# Nanobody recognition of an ArnR1-like winged helix-turn-helix protein

The target is an ArnR1-like winged helix-turn-helix domain-containing protein from Methanocella.

Target sequence: MADENVEAMVGYISGNVRRKQIVEALSRGAESIEALGKLTRIPRLSLDKMMEEMAGKNIVKKEKNVYKLTEAGEQATTVLKAMR

Starting nanobody, numbered sequentially: EVQLVESGGGLVEAGGSLRLSCVASGLVSLITMTAWFRQVPGQEREFVSHIGNRKGPKYYADSVKGRFTISRDNAKNAMYLQMNELKPDDTAVYYCAAVRIRGLSSTSIDVRVFWGQGTQVTVSS

Here is the predicted structure of the unmutated complex.
Amino acid sequence: MADENVEAMVGYISGNVRRKQIVEALSRGAESIEALGKLTRIPRLSLDKMMEEMAGKNIVKKEKNVYKLTEAGEQATTVLKAMR
Amino acid sequence: EVQLVESGGGLVEAGGSLRLSCVASGLVSLITMTAWFRQVPGQEREFVSHIGNRKGPKYYADSVKGRFTISRDNAKNAMYLQMNELKPDDTAVYYCAAVRIRGLSSTSIDVRVFWGQGTQVTVSS
């Protein structure tokens, strides 16, 4: 059950370079939409949409203006790093 | 532990097709998912596709979606990648990988990855 959720997150993130860039920036400590935009070079409108989608999939969480990986998002990142 | 052997690579003209195979041996029952990656010399490995080992949900990189199909034959411990409408940009060494994911705690997991030797795919224009 938990393994299948992490597997799905890994697939979703791996399928798109921009999603990988966002996850990598978050894992390095980026927390603001401004920092994410600078690090990923994703246009702000697209970035906002992608962050909302990733939050809906429980990969990231937003509290006020701070973004962080969820516990499940951290697990997915661990798998992605192992496959590098 | 787990050994993986790829086969099916080769030279093909653009627009053509190839089918890659990956046969696993060893402690295969512990594997959570299997995957295809590819690598061009001087570049990092690029995700191509993965398939879950039990129920078989399939995932693809956007660059191959609609052209590549991953599949599995559990009786043979084999995974396949059917590659259609091949383009020169698909030229790479293709690797299969087996991934074991094991929960250690609510916040900690153990991940092991086993890689095959790779098989060359060359797409001429």

All structures and binding effects described here are computed, not measured.

## Round 1

T32W changes the nanobody's CDR1, where Thr32 grazes target Asp3 and Glu7. I109E and V111G change CDR3, where Ile109 rests against target Gln75 and Thr78, and Val111 against Val79 and Ala82.

This variant is predicted to bind far worse than the starting design. It cannot be placed reliably on the target, so its contacts are unknown, though losing hydrophobic CDR3 side chains is a plausible cause.

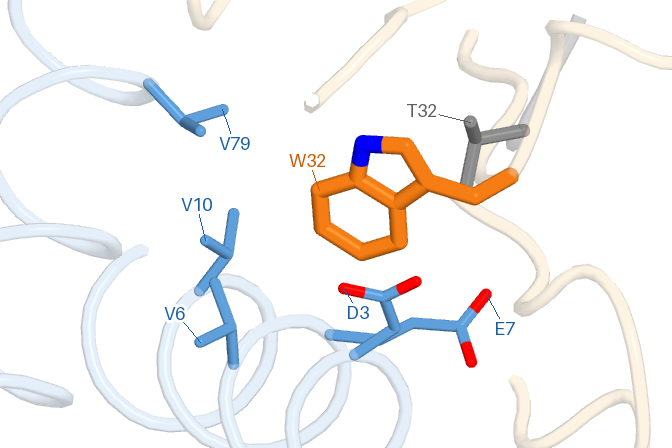
T32W near target Asp3 and Glu7, with the old side chain gray, the new one orange and target residues blue. Here and below, any dashes link polar atoms that lie close in one sampled model; the text follows the consensus of the predictions, so the two can differ.

## Round 2

K55S and P57A replace CDR2 residues that brush target Glu4 and Glu7, respectively. I109L reshapes the side chain against target Gln75 and Thr78.

Together they are predicted to improve binding, and all are carried forward. Ser55 meets Glu4 and hydrogen-bonds to Glu7, Ala57 makes no lasting contact, and Leu109 keeps the same partners. The nanobody's His50 gains a hydrogen bond to the Glu7 backbone, and its Arg54 a salt bridge to Asp3. A closer polar fit to this acidic stretch may explain the gain.

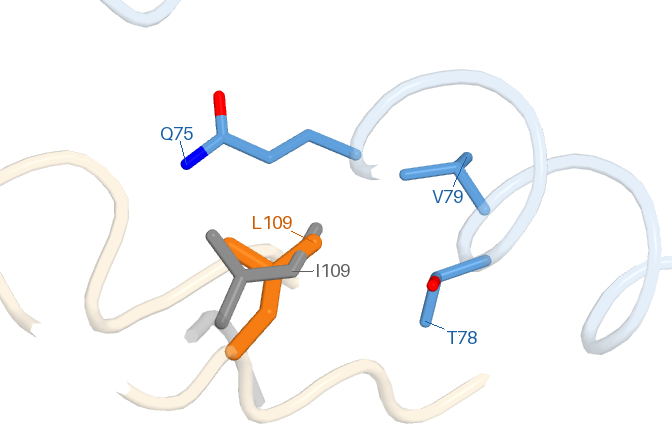
I109L beside target Gln75, Thr78 and Val79.

## Round 3

M33F replaces a CDR1 methionine lying against target Glu7 and Met83. T107S alters a CDR3 residue with no persistent contact.

The pair is predicted to bind better and joins the best design so far. Phe33 reaches target Val79 as well as Glu7 and Met83, while Ser107 skims target Glu71. The ring probably fills the space between the target's helices more fully, although the nanobody's Arg54 loses its bridge to Asp3.

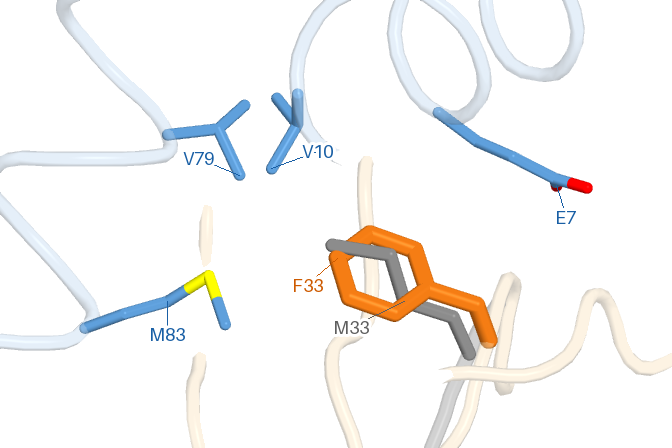
M33F among target Glu7, Val10, Val79 and Met83.

## Round 4

G52S adds a hydroxyl in CDR2, where Gly52 grazes target Glu7. G103R puts a positive charge at a CDR3 position without steady contact.

Predicted binding is about the same, and neither change is kept. Ser52 hydrogen-bonds to Glu7, and Arg103 forms a salt bridge with target Asp3 and a hydrogen bond with Gln75. However, the nanobody's His50 and Ser55 lose their bonds to Glu7, so gains and losses may cancel.

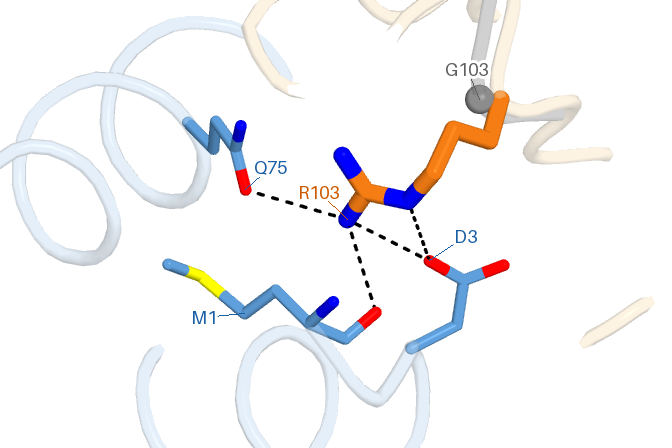
G103R with target Met1, Asp3 and Gln75.

## Round 5

Y59F removes the hydroxyl from a CDR2 ring lying over target Ala8 and Gly11. In CDR3, V99I enlarges a residue touching target Met83, and V113H replaces one touching Ala82 and Met83.

The variant is predicted to bind worse and is set aside. Phe59 keeps the ring's contacts, but Ile99 only brushes Val79 and Met83, and His113 trades packing for a hydrogen bond to the Ala82 backbone. Framework Trp115 also leaves Met83, suggesting that the hydrophobic enclosure around this methionine has loosened.

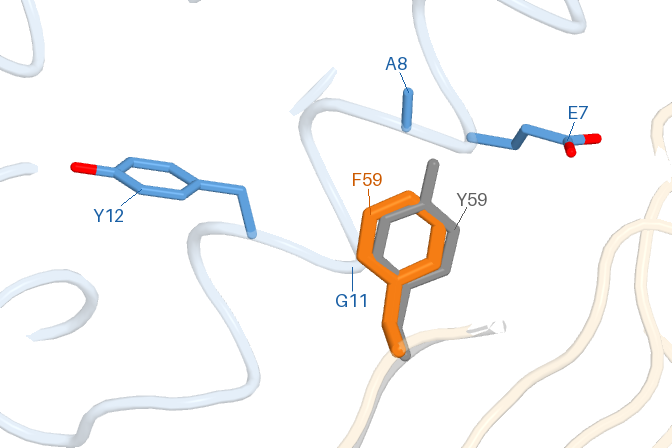
Y59F over target Glu7, Ala8, Gly11 and Tyr12.

## Round 6

R100S and G103R move a positive charge along CDR3, between positions that make no lasting target contact.

Binding is predicted to be essentially unchanged, so the best design so far stands. Ser100 remains unengaged and Arg103 hydrogen-bonds to target Gln75, while the nanobody's Arg54 loses a salt bridge to Glu4. Again, one polar contact seems to offset another.

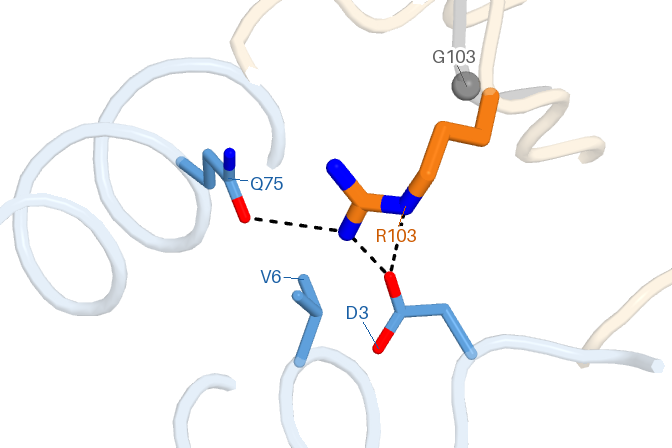
G103R near target Asp3, Val6 and Gln75.

## Round 7

G52F, R54K and Y59N all fall in CDR2. Gly52 skims target Glu7, Arg54 touches Met1 and pairs with Glu4, and Tyr59 covers Ala8 and Gly11.

These changes are predicted to impair binding severely and are dropped. Phe52 presses against Glu7, Lys54 disengages, and Asn59 retains only Gly11. The nanobody's Phe33 contact and His50 hydrogen bond with Glu7 disappear. Crowding at 52 and the missing ring at 59 may both contribute.

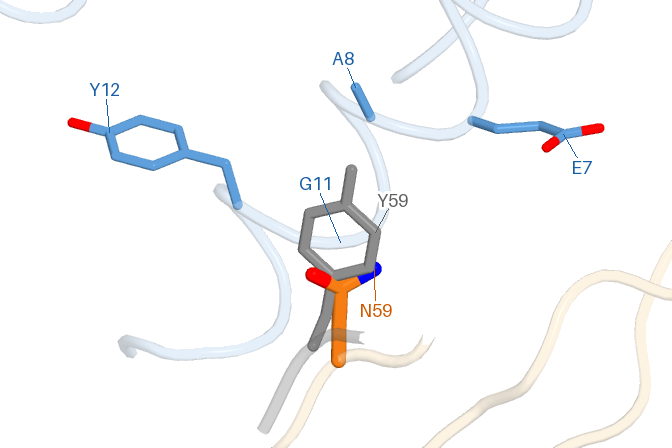
Y59N facing target Glu7, Ala8, Gly11 and Tyr12.

## Round 8

Y59W enlarges the ring over target Ala8 and Gly11. I101N makes a CDR3 residue polar where it touches target Asp3 and Val79.

The result is predicted to bind worse and is not kept. Trp59 holds the old contacts and adds Glu7, but Asn101 loses Val79 and only grazes Asp3. Lost hydrophobic cover for Val79 is a likely cost, though its share is not isolated.

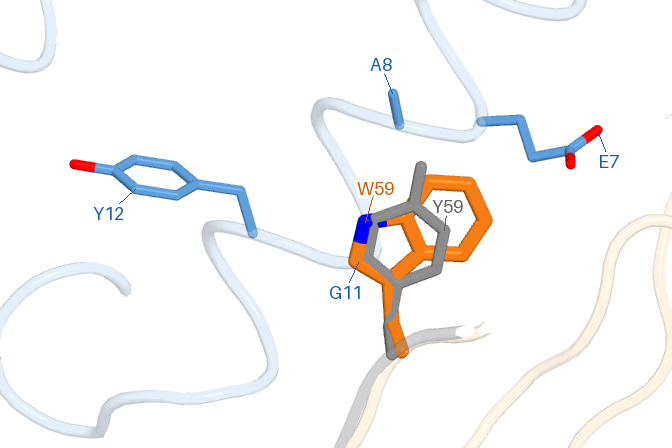
Y59W alongside target Glu7, Ala8, Gly11 and Tyr12.

## Round 9

G52Y and S55N change residues that respectively graze and hydrogen-bond to target Glu7. L109V shortens the side chain against target Gln75.

Predicted binding is far worse, and the variant is discarded. Val109 touches Gln75 and Thr78, while Asn55 disengages. Tyr52 lies against Glu7 and bonds to its backbone, and the nanobody's His50 and Phe33 lose their hold on that residue. As in round 7, a ring at 52 appears to displace its neighbors.

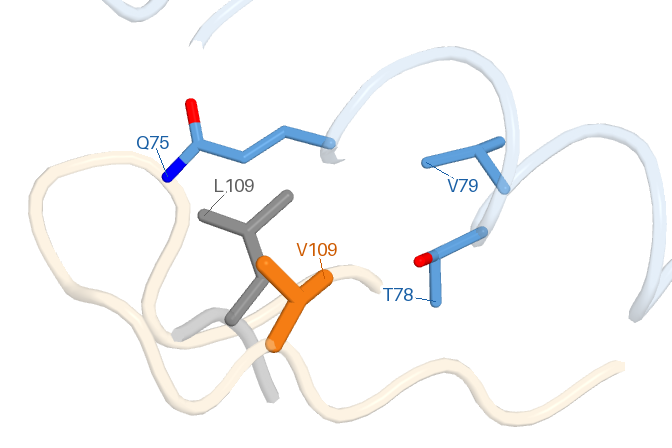
L109V next to target Gln75, Thr78 and Val79.

## Round 10

T32D replaces the threonine against target Asp3, and F33L the ring against Glu7, Val79 and Met83. S55T adds a methyl group to the serine bonded to Glu7.

The combination is predicted to impair binding and is left behind. Asp32 brings negative charge close to Glu7, Leu33 loses Val79 and Met83, and Thr55 loses the hydrogen bond. Repulsion and poorer packing could each account for this.

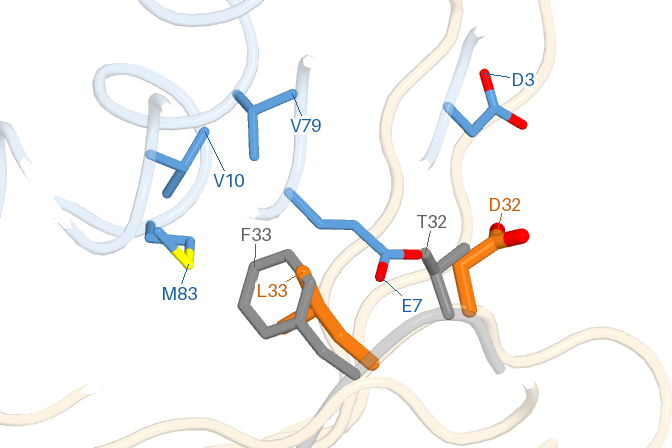
F33L and T32D near target Asp3, Glu7, Val79 and Met83.

## Round 11

T32S trims the residue touching target Asp3, and G52S adds a side chain beside Glu7. R54K replaces the arginine engaging target Met1 and Glu4.

Little change in binding is predicted, and none is adopted. Ser32 and Lys54 make only glancing contacts. Ser52 bonds to Glu7 as Ser55 lets go, and the nanobody's Leu104 gains contacts with target Val6 and Gln75. These exchanges may balance, and Arg54's salt bridge appears dispensable.

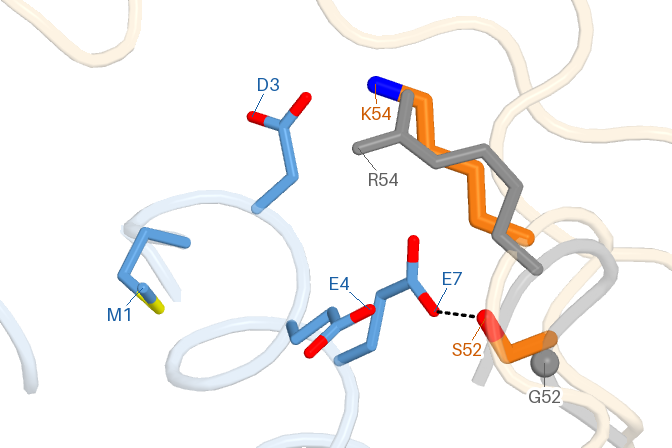
R54K and G52S with target Met1, Asp3, Glu4 and Glu7.

## Round 12

Y59R replaces the ring over target Ala8 and Gly11 with a flexible, charged chain. L109F introduces a ring against target Gln75.

This design is predicted to bind worse and is not retained. Phe109 touches Gln75 and Thr78, but Arg59 loses Ala8. The nanobody's His50 also loses target Val10 and its bond to the Glu7 backbone. Arginine may fit this flat patch of helix less well than tyrosine.

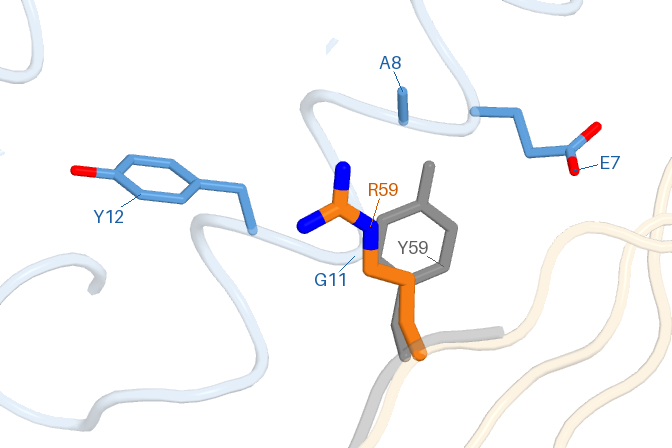
Y59R above target Glu7, Ala8, Gly11 and Tyr12.

## Round 13

G52R puts a positive charge where glycine grazes target Glu7. I101L shifts the branching of the side chain against target Asp3 and Val79, and L109I does likewise against Gln75.

The changes are predicted to impair binding and are dropped. Yet Arg52 forms salt bridges with target Asp3, Glu4 and Glu7, Leu101 keeps its partners, and Ile109 adds Thr78 and Val79. The nanobody's Phe33 loses Val79, Thr32 loses Asp3, and Arg54 loses its Glu4 bridge. Bulk at 52 may disturb the fit more than charge pairing repays.

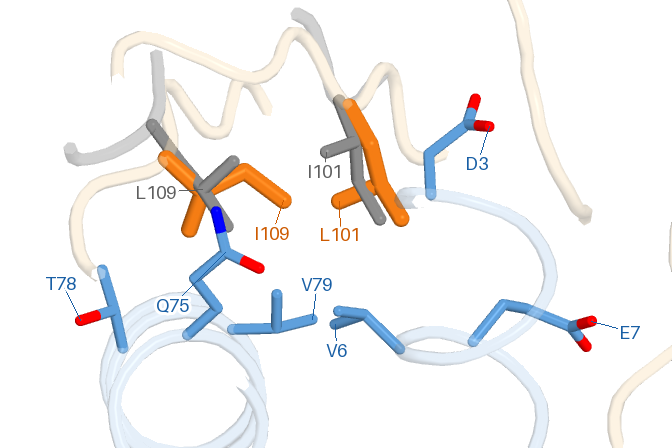
L109I and I101L near target Asp3, Gln75, Thr78 and Val79.

## Round 14

F33D puts an acid in place of the ring contacting target Glu7, Val79 and Met83. S107L enlarges the residue skimming target Glu71.

The variant is predicted to bind far worse and is discarded. Asp33 sits against the like-charged Glu7 and loses Val79 and Met83, while Leu107 finds no steady partner. The nanobody's His50 also loses its Glu7 bond and Val10 contact. Negative charge in this largely hydrophobic site is the likeliest cause.

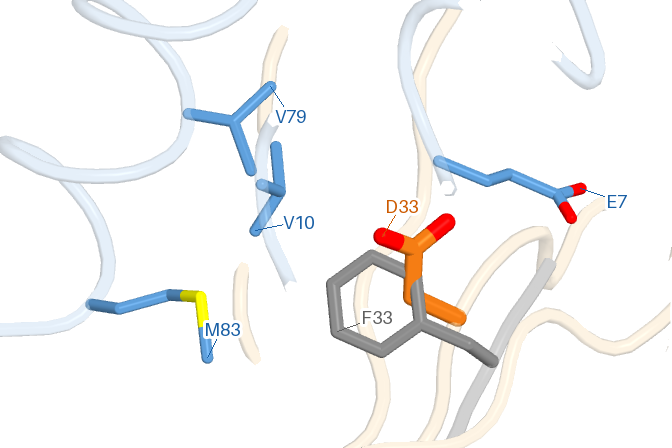
F33D amid target Glu7, Val10, Val79 and Met83.

## Round 15

F33I replaces the ring spanning target Glu7, Val79 and Met83, and S55G removes the hydroxyl bonded to Glu7. V113N makes the residue against target Ala82 and Met83 polar.

A large loss of binding is predicted, and nothing is carried forward. Ile33 retains only Glu7, Gly55 merely brushes Glu4, and Asn113 has slight contact with Ala82 and Met83. Uncovering Met83 from both sides probably adds to the cost of the lost hydrogen bond.

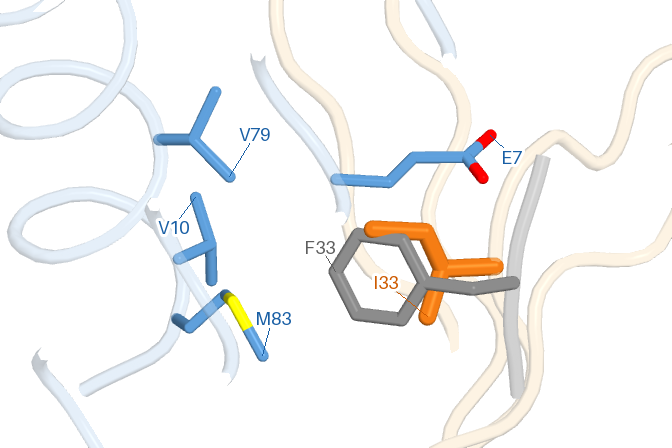
F33I with target Glu7, Val10, Val79 and Met83.

## Round 16

S106D and S107D add negative charge to CDR3. Ser106 hydrogen-bonds to target Glu71 and, through its backbone, to Gln75, while Ser107 grazes Glu71.

The pair is predicted to bind about as well as the best design so far and is not kept. Asp106 loses its contacts and Asp107 lies near the like-charged Glu71. The contacts do not explain this tolerance, though solvent exposure could soften the penalty.

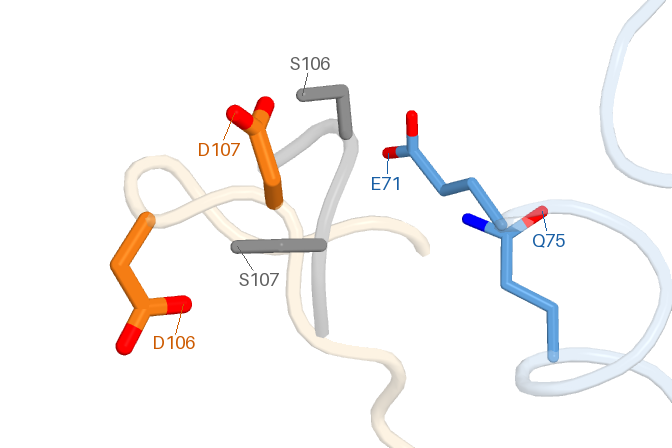
S107D and S106D beside target Glu71 and Gln75.

## Round 17

S106T adds a methyl group to the serine bonded to target Glu71 and Gln75. S107Y places a ring where serine skims Glu71.

Predicted binding stays level, and neither change is adopted. Thr106 only brushes Gln75, while Tyr107 rests against Glu71. This part of CDR3 appears to contribute little.

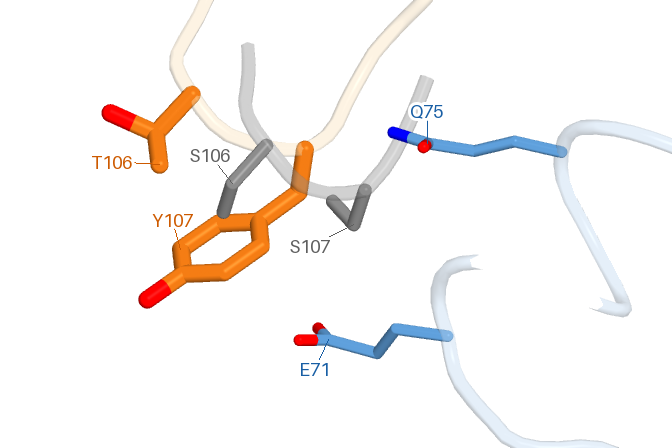
S106T and S107Y near target Glu71 and Gln75.

## The resulting design and what the target favors

The best design overall comes from round 3 and carries M33F, K55S, P57A, T107S and I109L. It is predicted to bind far better than the starting nanobody, with a confidently modelled interface.

Final sequence: EVQLVESGGGLVEAGGSLRLSCVASGLVSLITFTAWFRQVPGQEREFVSHIGNRSGAKYYADSVKGRFTISRDNAKNAMYLQMNELKPDDTAVYYCAAVRIRGLSSSSLDVRVFWGQGTQVTVSS

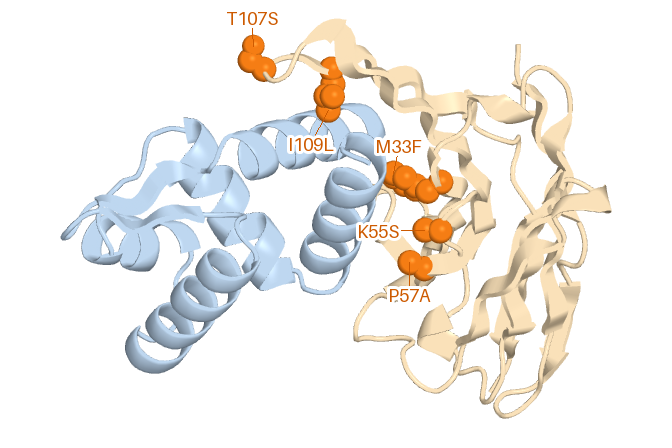
The whole final complex, with the target pale blue, the nanobody pale orange and side chains differing from the start as orange spheres.

The predictions favor hydrophobic cover for target Val79, Ala82 and Met83. The nanobody supplies it through Phe33, CDR3 residues Val99, Ile101, Val111 and Val113, and framework residues Phe37 and Trp115. Phenylalanine fares best at 33, and leucine is the favored choice at 109, against target Gln75.

Along the target's first helix, they favor a nanobody hydroxyl at 55 or 52 for Glu7, His50 beside Glu7 and Val10, and Tyr59 over Ala8 and Gly11. Framework Phe47 and Asp62 extend the interface across target Ser14, Gly15 and Asn16. Nanobody positions 100, 103, 106 and 107 appear more permissive.

The predictions disfavor large residues at nanobody position 52, acids at 32 or 33, and polar replacements at 101 or 113. Because changes come in groups, these individual preferences remain inferences. Across the rounds, extra salt bridges bring no predicted gain when existing packing or hydrogen bonds give way.